Nanobody design against a DUF3846 domain-containing protein from Eubacteriales

Target sequence: MKAIRKKPGCEPELIDIDNTLAALQTEVEGYIEVITLPYGAALICNEEGRILGLSDNGRVCGVDVVGTVLIVGTKGEEFCDVSPIDGFVEVLRHG

Starting nanobody, numbered sequentially along the chain: QVQLQESGGGLVQAGGSLRLSCAASRSDLKFLDTNWYRQPPGMQRELVATILRRGITIYADSVKGRFTISRDRARNTVYLQMNSLKPEDTGVYYCNAQYLDAEPLKLLSYWGQGTQVTVSS

Backbone model:
Amino acid sequence: MKAIRKKPGCEPELIDIDNTLAALQTEVEGYIEVITLPYGAALICNEEGRILGLSDNGRVCGVDVVGTVLIVGTKGEEFCDVSPIDGFVEVLRHG
Amino acid sequence: QVQLQESGGGLVQAGGSLRLSCAASRSDLKFLDTNWYRQPPGMQRELVATILRRGITIYADSVKGRFTISRDRARNTVYLQMNSLKPEDTGVYYCNAQYLDAEPLKLLSYWGQGTQVTVSS
Repeated sequence: MKAIRKKPGCEPELIDIDNTLAALQTEVEGYIEVITLPYGAALICNEEGRILGLSDNGRVCGVDVVGTVLIVGTKGEEFCDVSPIDGFVEVLRHG
Repeated sequence: QVQLQESGGGLVQAGGSLRLSCAASRSDLKFLDTNWYRQPPGMQRELVATILRRGITIYADSVKGRFTISRDRARNTVYLQMNSLKPEDTGVYYCNAQYLDAEPLKLLSYWGQGTQVTVSS
């Protein structure tokens, strides 16, 4: 599935990632937390990121985040391709 | 399956306050992320506030500083305290609970029936 990945100190990037828990956990380097975003999107971040001391990664839609984050889409109970792409890239660039 | 029941809606004058309640049954709220949504007349449903299962709270910009989401674990209930209400806050308010299921990977979602909030000028 298409996701937007934002690493601390890096530009947002469009990636293709398996729609599995293991793939998501690998990207955020731990257990995941899912935060609802506008347009049916979801923000995926490390659930224990502050305990683990992960680097600050700005603010996304009012949420202060640490470590690598992903934005994916949702359709029903499934994660899916992120949409819109340009809008969320801009949110992540300016957060 | 999680069941959610909203209450506390009504008619209030601008500047007034209301407290909405979302009572959960058949699951403990400590396992769930809970959201309040609202649907203004003729518009799409929009996210208003979130309380994550770990207790972190998140607010839409339009309600920040006026609304407070909280949880009472003893009553298995999430509240939305709405102060300084404006006519723009009028709509049907929905409670939503989410659970991340690992296998298969799903974000399970449960909705209440909604409660009407009407703010008159």

All structures and binding outcomes here are computed predictions, with no affinity measurement behind them.

1. What comes of isoleucine in place of Leu32, leucine in place of Gln98 and asparagine in place of Ser109? The design ranks lower than the starting nanobody, which remains the incumbent, the best so far. Gln98 in CDR3 donates or accepts a hydrogen bond with target Thr36, which leucine's side chain cannot do. The other positions make little or no contact, and the variant has no reliable pose to explain the loss.

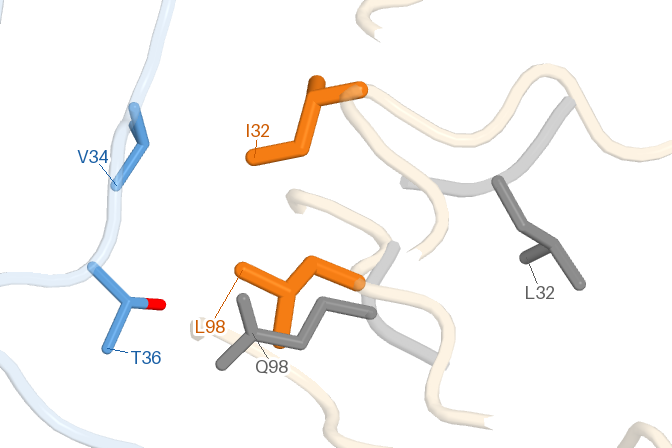
Leucine in place of Gln98 and isoleucine in place of Leu32, with old side chains gray, new ones orange and target Val34 and Thr36 blue. Dashes in these pictures mark polar contacts in a single prediction; the description keeps to bonds found in a majority of the models.

2. How do methionine in place of Asp33 and tyrosine in place of Leu108 fare? This is expected to be a weaker binder. In the incumbent, Asp33 in CDR1 grazes target Val34 and Leu108 in CDR3 rests against target Glu77. Both replacements are larger, but their placement is too uncertain to show crowding.

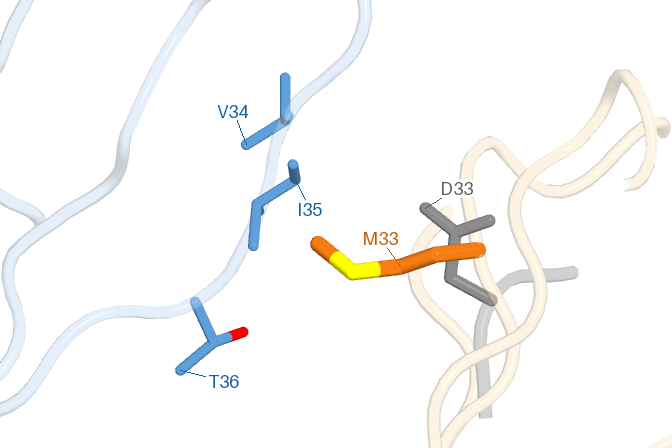
Methionine in place of Asp33, beside target Val34, Ile35 and Thr36.

3. What about alanine in place of Tyr99 and lysine in place of Ser109, both in CDR3? The design ranks higher and becomes the incumbent. Position 99 makes no steady contact either way. Where serine only brushes target Glu77, Lys109 hydrogen-bonds to it through its own backbone and also bonds to the backbone of target Gly76. These bonds may explain the gain, though the alanine could contribute indirectly.

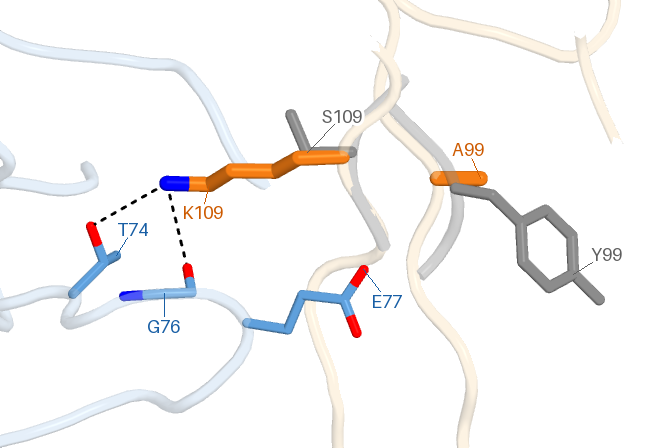
Lysine in place of Ser109 and alanine in place of Tyr99, with target Thr74, Gly76 and Glu77.

4. What follows from lysine in place of Arg53 and alanine in place of Leu107? A weaker binder is expected. Lys53 in CDR2 preserves the salt bridge to target Glu47. Ala107 in CDR3 keeps the backbone hydrogen bond to target Glu77 and contact with Phe79, but no longer reaches Val34. Lost hydrophobic contact may matter, as may the loss of binder Lys106's salt bridge to target Glu78.

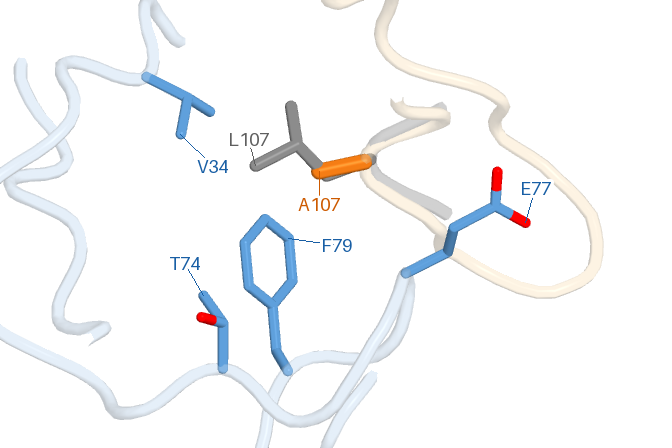
Alanine in place of Leu107, near target Val34, Glu77 and Phe79.

5. Where do leucine in place of Ile58, phenylalanine in place of Leu107 and asparagine in place of Leu108 leave the design? It ranks far lower, with no dependable pose. The incumbent's Ile58 in CDR2 meets target Val63, and its Leu108 hardly meets the target. A rigid ring may fit poorly where Leu107 lies against target Val34 and Phe79.

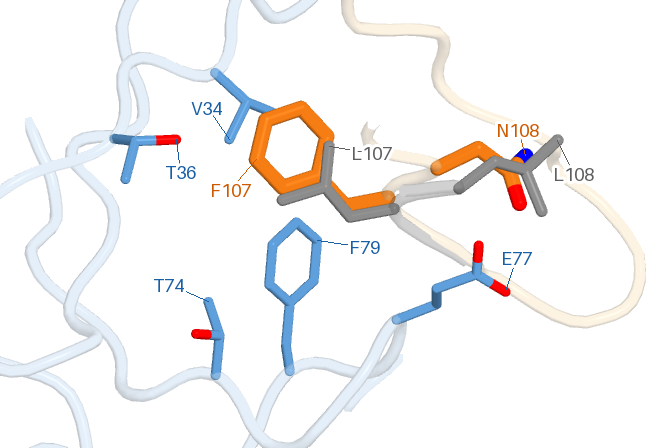
Phenylalanine in place of Leu107 and asparagine in place of Leu108, near target Val34, Glu77 and Phe79.

6. What happens with leucine in place of Arg53, phenylalanine in place of Ile58 and isoleucine in place of Leu107? Predicted binding is much weaker. Leucine cannot form Arg53's salt bridge to target Glu47, and the other mutations reshape side chains touching target Val63, Val34 and Phe79. With the pose unresolved, any could be responsible.

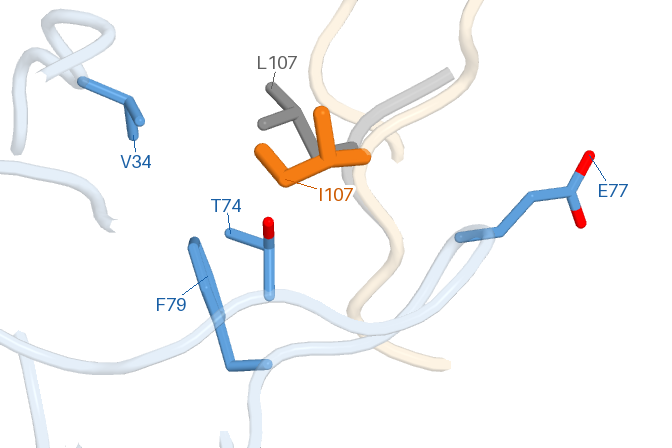
Isoleucine in place of Leu107, with target Val34, Glu77 and Phe79.

7. How does the nanobody take arginine in place of Asn35, lysine in place of Arg54 and isoleucine in place of Leu105? It ranks far lower and cannot be placed reliably. Asn35 in CDR1 only skims target Thr36, but Arg54 in CDR2 pairs with target Glu33, and Leu105 in CDR3 nestles against target Thr20, Leu21 and Phe79. The latter two mutations preserve charge and hydrophobicity, so shape may matter, or the added arginine may interfere.

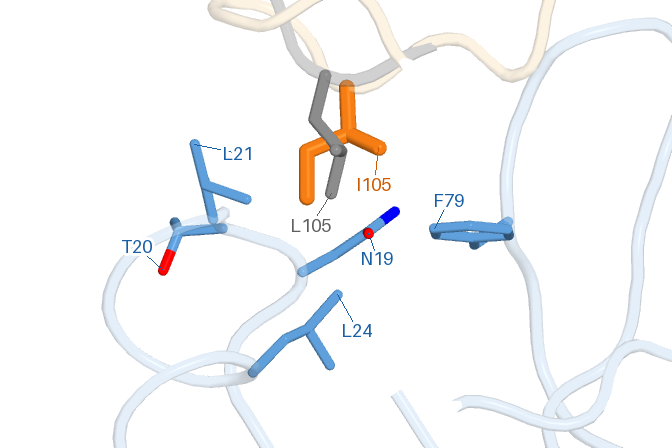
Isoleucine in place of Leu105, among target Thr20, Leu21, Leu24 and Phe79.

8. What is the effect of phenylalanine in place of Leu52 and tyrosine in place of Leu100? The design is expected to be a much weaker binder. Leu52 in CDR2 contacts target Ile35, and Leu100 in CDR3 contacts target Ile32 and Phe79. Tyrosine's hydroxyl may be costly on this nonpolar patch, but no trustworthy pose confirms that.

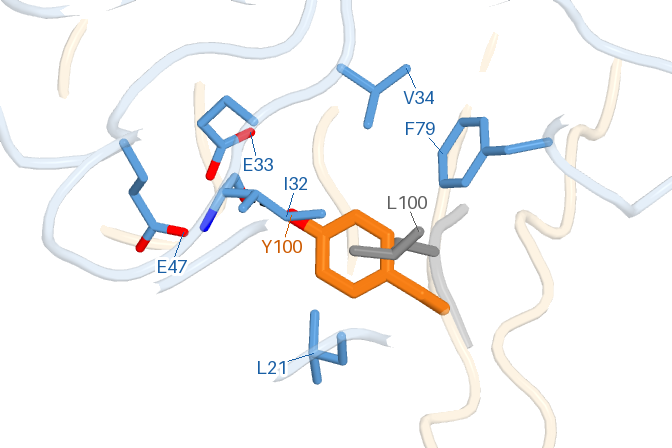
Tyrosine in place of Leu100, near target Ile32, Val34 and Phe79.

9. And serine in place of Gln98, tyrosine in place of Leu100 and tyrosine in place of Leu107? This combination ranks far lower, its pose uncertain. Serine may be too short for Gln98's hydrogen bond to target Thr36, and both leucines beside target Phe79 give way to bulky rings with polar tips.

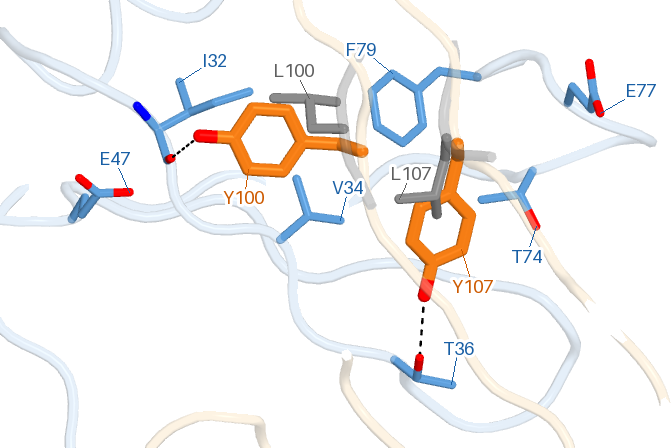
Tyrosines in place of Leu107 and Leu100, near target Ile32, Val34 and Phe79.

10. What comes of isoleucine in place of Leu32, phenylalanine in place of Leu100 and proline in place of Leu108? A stronger binder is expected, and it takes over as incumbent. The pose shifts: binder Ile32 lies along target Val34, Ile35 and Thr36, where leucine had no steady contact, and Phe100 covers target Ile32 and Val34, leaving Phe79. Pro108 stays peripheral. Binder Lys30 replaces Arg53 as the salt-bridge partner of target Glu47, Asp33 hydrogen-bonds to target Thr36, and Leu52 leaves target Ile35. Closer nonpolar contact along this strand plausibly helps, but the mutations share the credit.

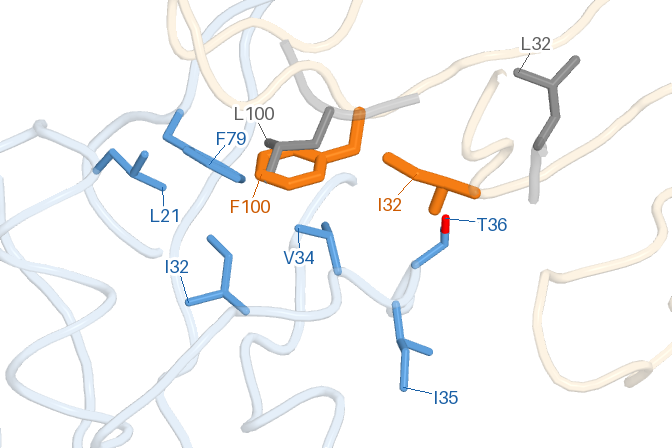
Phenylalanine in place of Leu100 and isoleucine in place of Leu32, with target Ile32, Val34, Ile35 and Thr36.

11. How do threonine in place of Ile56, asparagine in place of Ile58 and leucine in place of Gln98 fare? The design ranks higher and is the new incumbent. Both CDR2 isoleucines are by now largely off the target, and their polar replacements make no steady contact. Position 98 exchanges one faint contact for another. Elsewhere, binder Asp33 settles against target Thr36 and Arg53 against target Ile35, while Lys109 loses its backbone bond to target Glu77. The mutated residues' own contacts do not explain the gain.

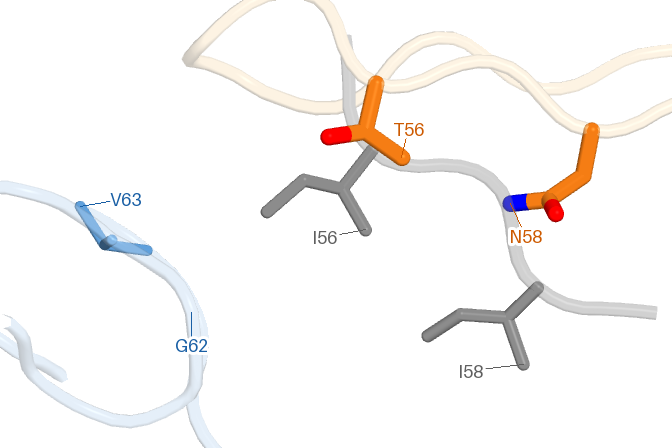
Threonine in place of Ile56 and asparagine in place of Ile58, near target Gly62 and Val63.

12. What about asparagine in place of Arg54, tryptophan in place of Leu98 and isoleucine in place of Leu107? The result ranks far lower. Asn54 still touches target Ile35 and Val63, but lacks arginine's salt bridge to Glu33 and hydrogen bond to the Asp64 backbone. Trp98 reaches target Thr74 and Ile107 adds target Glu78, while binder Leu105 loses helix residues Leu21 and Leu24 of the target. The new contacts apparently fail to offset the losses.

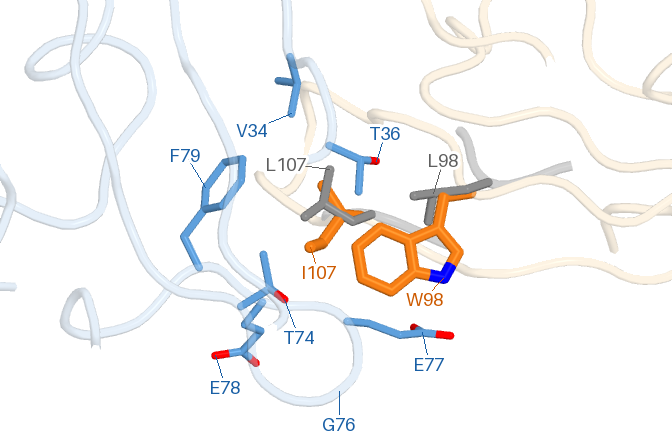
Isoleucine in place of Leu107 and tryptophan in place of Leu98, near target Thr74, Glu77, Glu78 and Phe79.

13. What follows from valine in place of Leu105, asparagine in place of Pro108 and arginine in place of Lys109? Much weaker binding is predicted, with no settled pose. Pro108 and Lys109 only graze target Glu77, whereas Leu105 spans target Thr20, Leu21, Leu24 and Phe79. Valine may be too short to do the same.

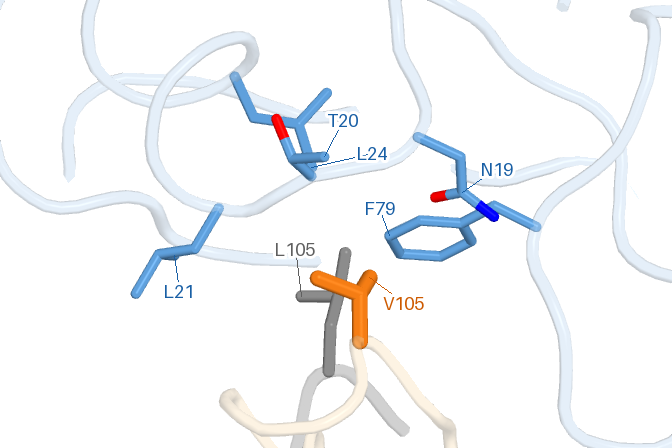
Valine in place of Leu105, among target Thr20, Leu21, Leu24 and Phe79.

14. What happens with arginine in place of Lys30, tyrosine in place of Leu105 and isoleucine in place of Pro108? This design ranks far lower, and its placement is doubtful. Arginine retains the charge that Lys30 in CDR1 offers target Glu47. Tyrosine may overfill Leu105's site, although losing the proline could also alter CDR3.

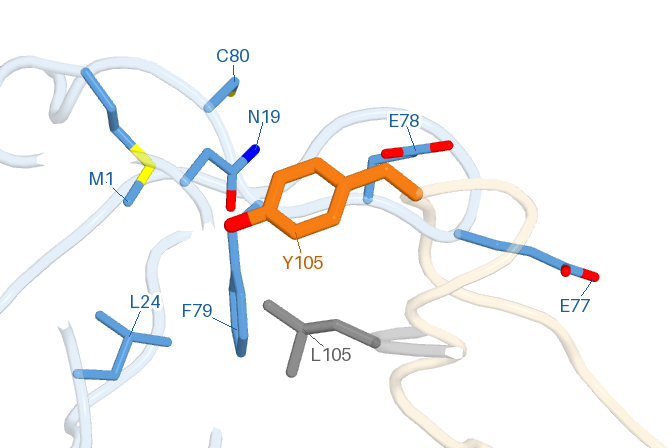
Tyrosine in place of Leu105, laid onto the earlier design's pose, with target Leu24, Glu78 and Phe79.

15. Where do leucine in place of Ile32, tryptophan in place of Leu107 and lysine in place of Pro108 lead? They give what is expected to be a much weaker binder. The first undoes a retained mutation touching target Val34. Tryptophan may be too large for Leu107's seat against target Thr74, Glu77 and Phe79, but no credible pose is available to check.

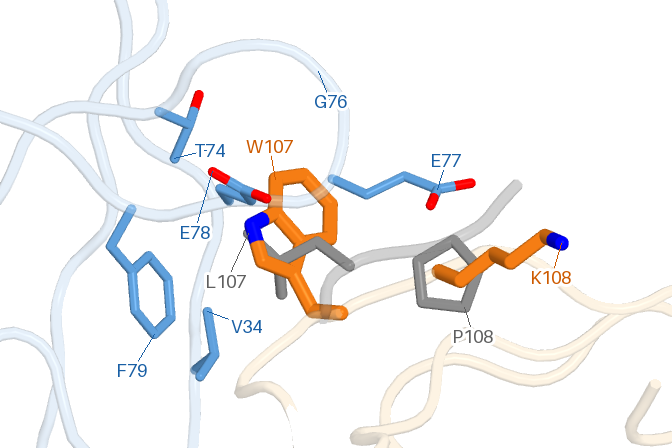
Tryptophan in place of Leu107 and lysine in place of Pro108, near target Thr74, Glu77 and Phe79.

16. How about tyrosine in place of Leu107, tyrosine in place of Pro108 and asparagine in place of Lys109? The design ranks far lower and finds no clear pose. Of these, only Leu107 is closely engaged in the incumbent. Extra bulk here might disturb its backbone hydrogen bond to target Glu77.

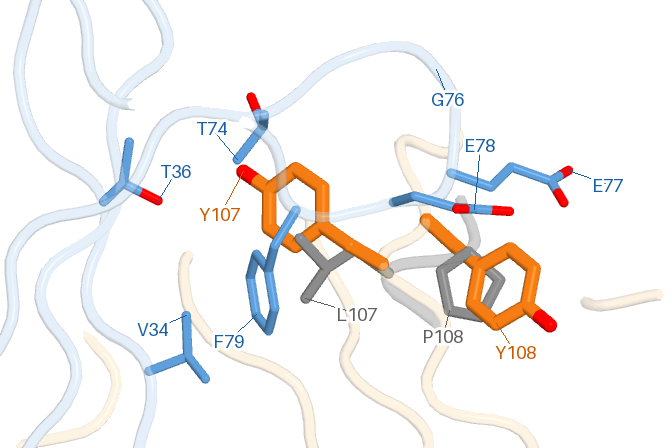
Tyrosines in place of Leu107 and Pro108, near target Thr74, Glu77 and Phe79.

17. What is the effect of threonine in place of Lys106 and leucine in place of Pro108? A much weaker binder is expected. Lys106's salt bridge to target Glu78 gives way to simple contact between threonine and target Glu77, while position 108 stays marginal. Binder Ala102 and Leu105 also lose target Leu21 and Leu24, respectively. Losing the charge pair and proline's rigidity may loosen CDR3.

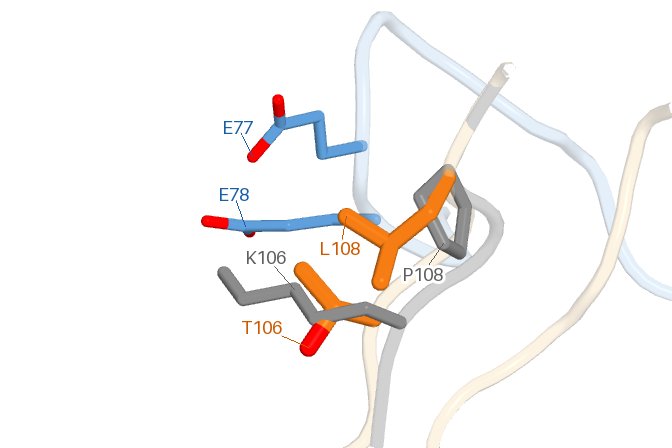
Threonine in place of Lys106 and leucine in place of Pro108, beside target Glu77 and Glu78.

18. What comes of isoleucine in place of Lys30 and isoleucine in place of Arg54? This pair ranks lower. Ile30 loses target Glu47 altogether. Ile54 keeps contact with target Ile35 and Val63 but cannot bond to Glu33 or the Asp64 backbone. Binder Phe100 gains target Phe79, which seemingly does not repay the lost salt bridges.

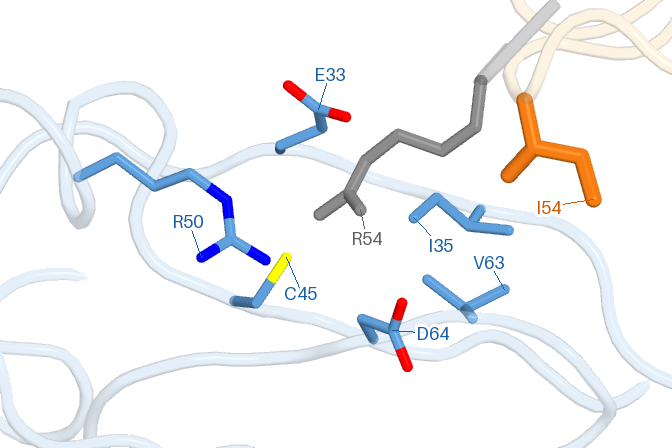
Isoleucine in place of Arg54, with target Glu33, Ile35, Val63 and Asp64.

19. How do isoleucine in place of Thr56, glutamate in place of Leu98 and leucine in place of Pro108 fare? The design is expected to be a much weaker binder. Ile56 gains target Val63, Glu98 only skims target Thr36, and Leu108 has no steady contact. Binder Asp33, Arg53 and Ala102 lose packing with target Thr36, Ile35 and Leu21, respectively. Added negative charge may suit this acidic surface poorly, though its effect is not isolated.

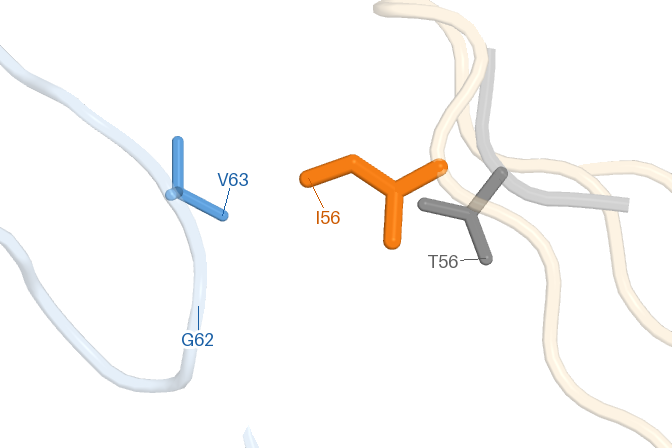
Isoleucine in place of Thr56, near target Gly62 and Val63.

The best overall is design 11, which carries the mutations of designs 3 and 10 along with its own. It ranks far higher than the start and has a confidently predicted interface.

Final sequence: QVQLQESGGGLVQAGGSLRLSCAASRSDLKFIDTNWYRQPPGMQRELVATILRRGTTNYADSVKGRFTISRDRARNTVYLQMNSLKPEDTGVYYCNALAFDAEPLKLPKYWGQGTQVTVSS

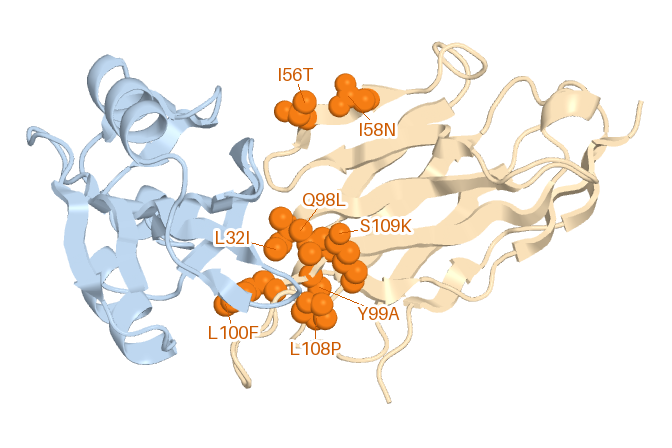
The final complex, with the target pale blue, the binder pale orange and side chains that differ from the start as orange spheres.

The predictions favor a binder that covers the target's nonpolar patch and pairs with the glutamates around it. In CDR3, they favor Leu105 against target Thr20, Leu21, Leu24 and Phe79, and Leu107 against target Thr74 and Phe79 with a backbone hydrogen bond to Glu77. Binder Phe100 and Ile32 cover the target strand at Ile32 and Val34, Ala102 meets target Leu21, and Asp33 hydrogen-bonds to target Thr36. Long, positive side chains supply the salt bridges: binder Lys30 to target Glu47, Arg53 and Arg54 to target Glu33, and Lys106 to target Glu78. Polar residues suffice at binder positions 56 and 58.

The predictions disfavor removing those positive charges, placing tyrosine at binder position 100, or replacing Leu105, Leu107 or, once installed, Pro108. Every design with such a mutation ranks lower, but each also carries other mutations, so these are patterns rather than isolated effects.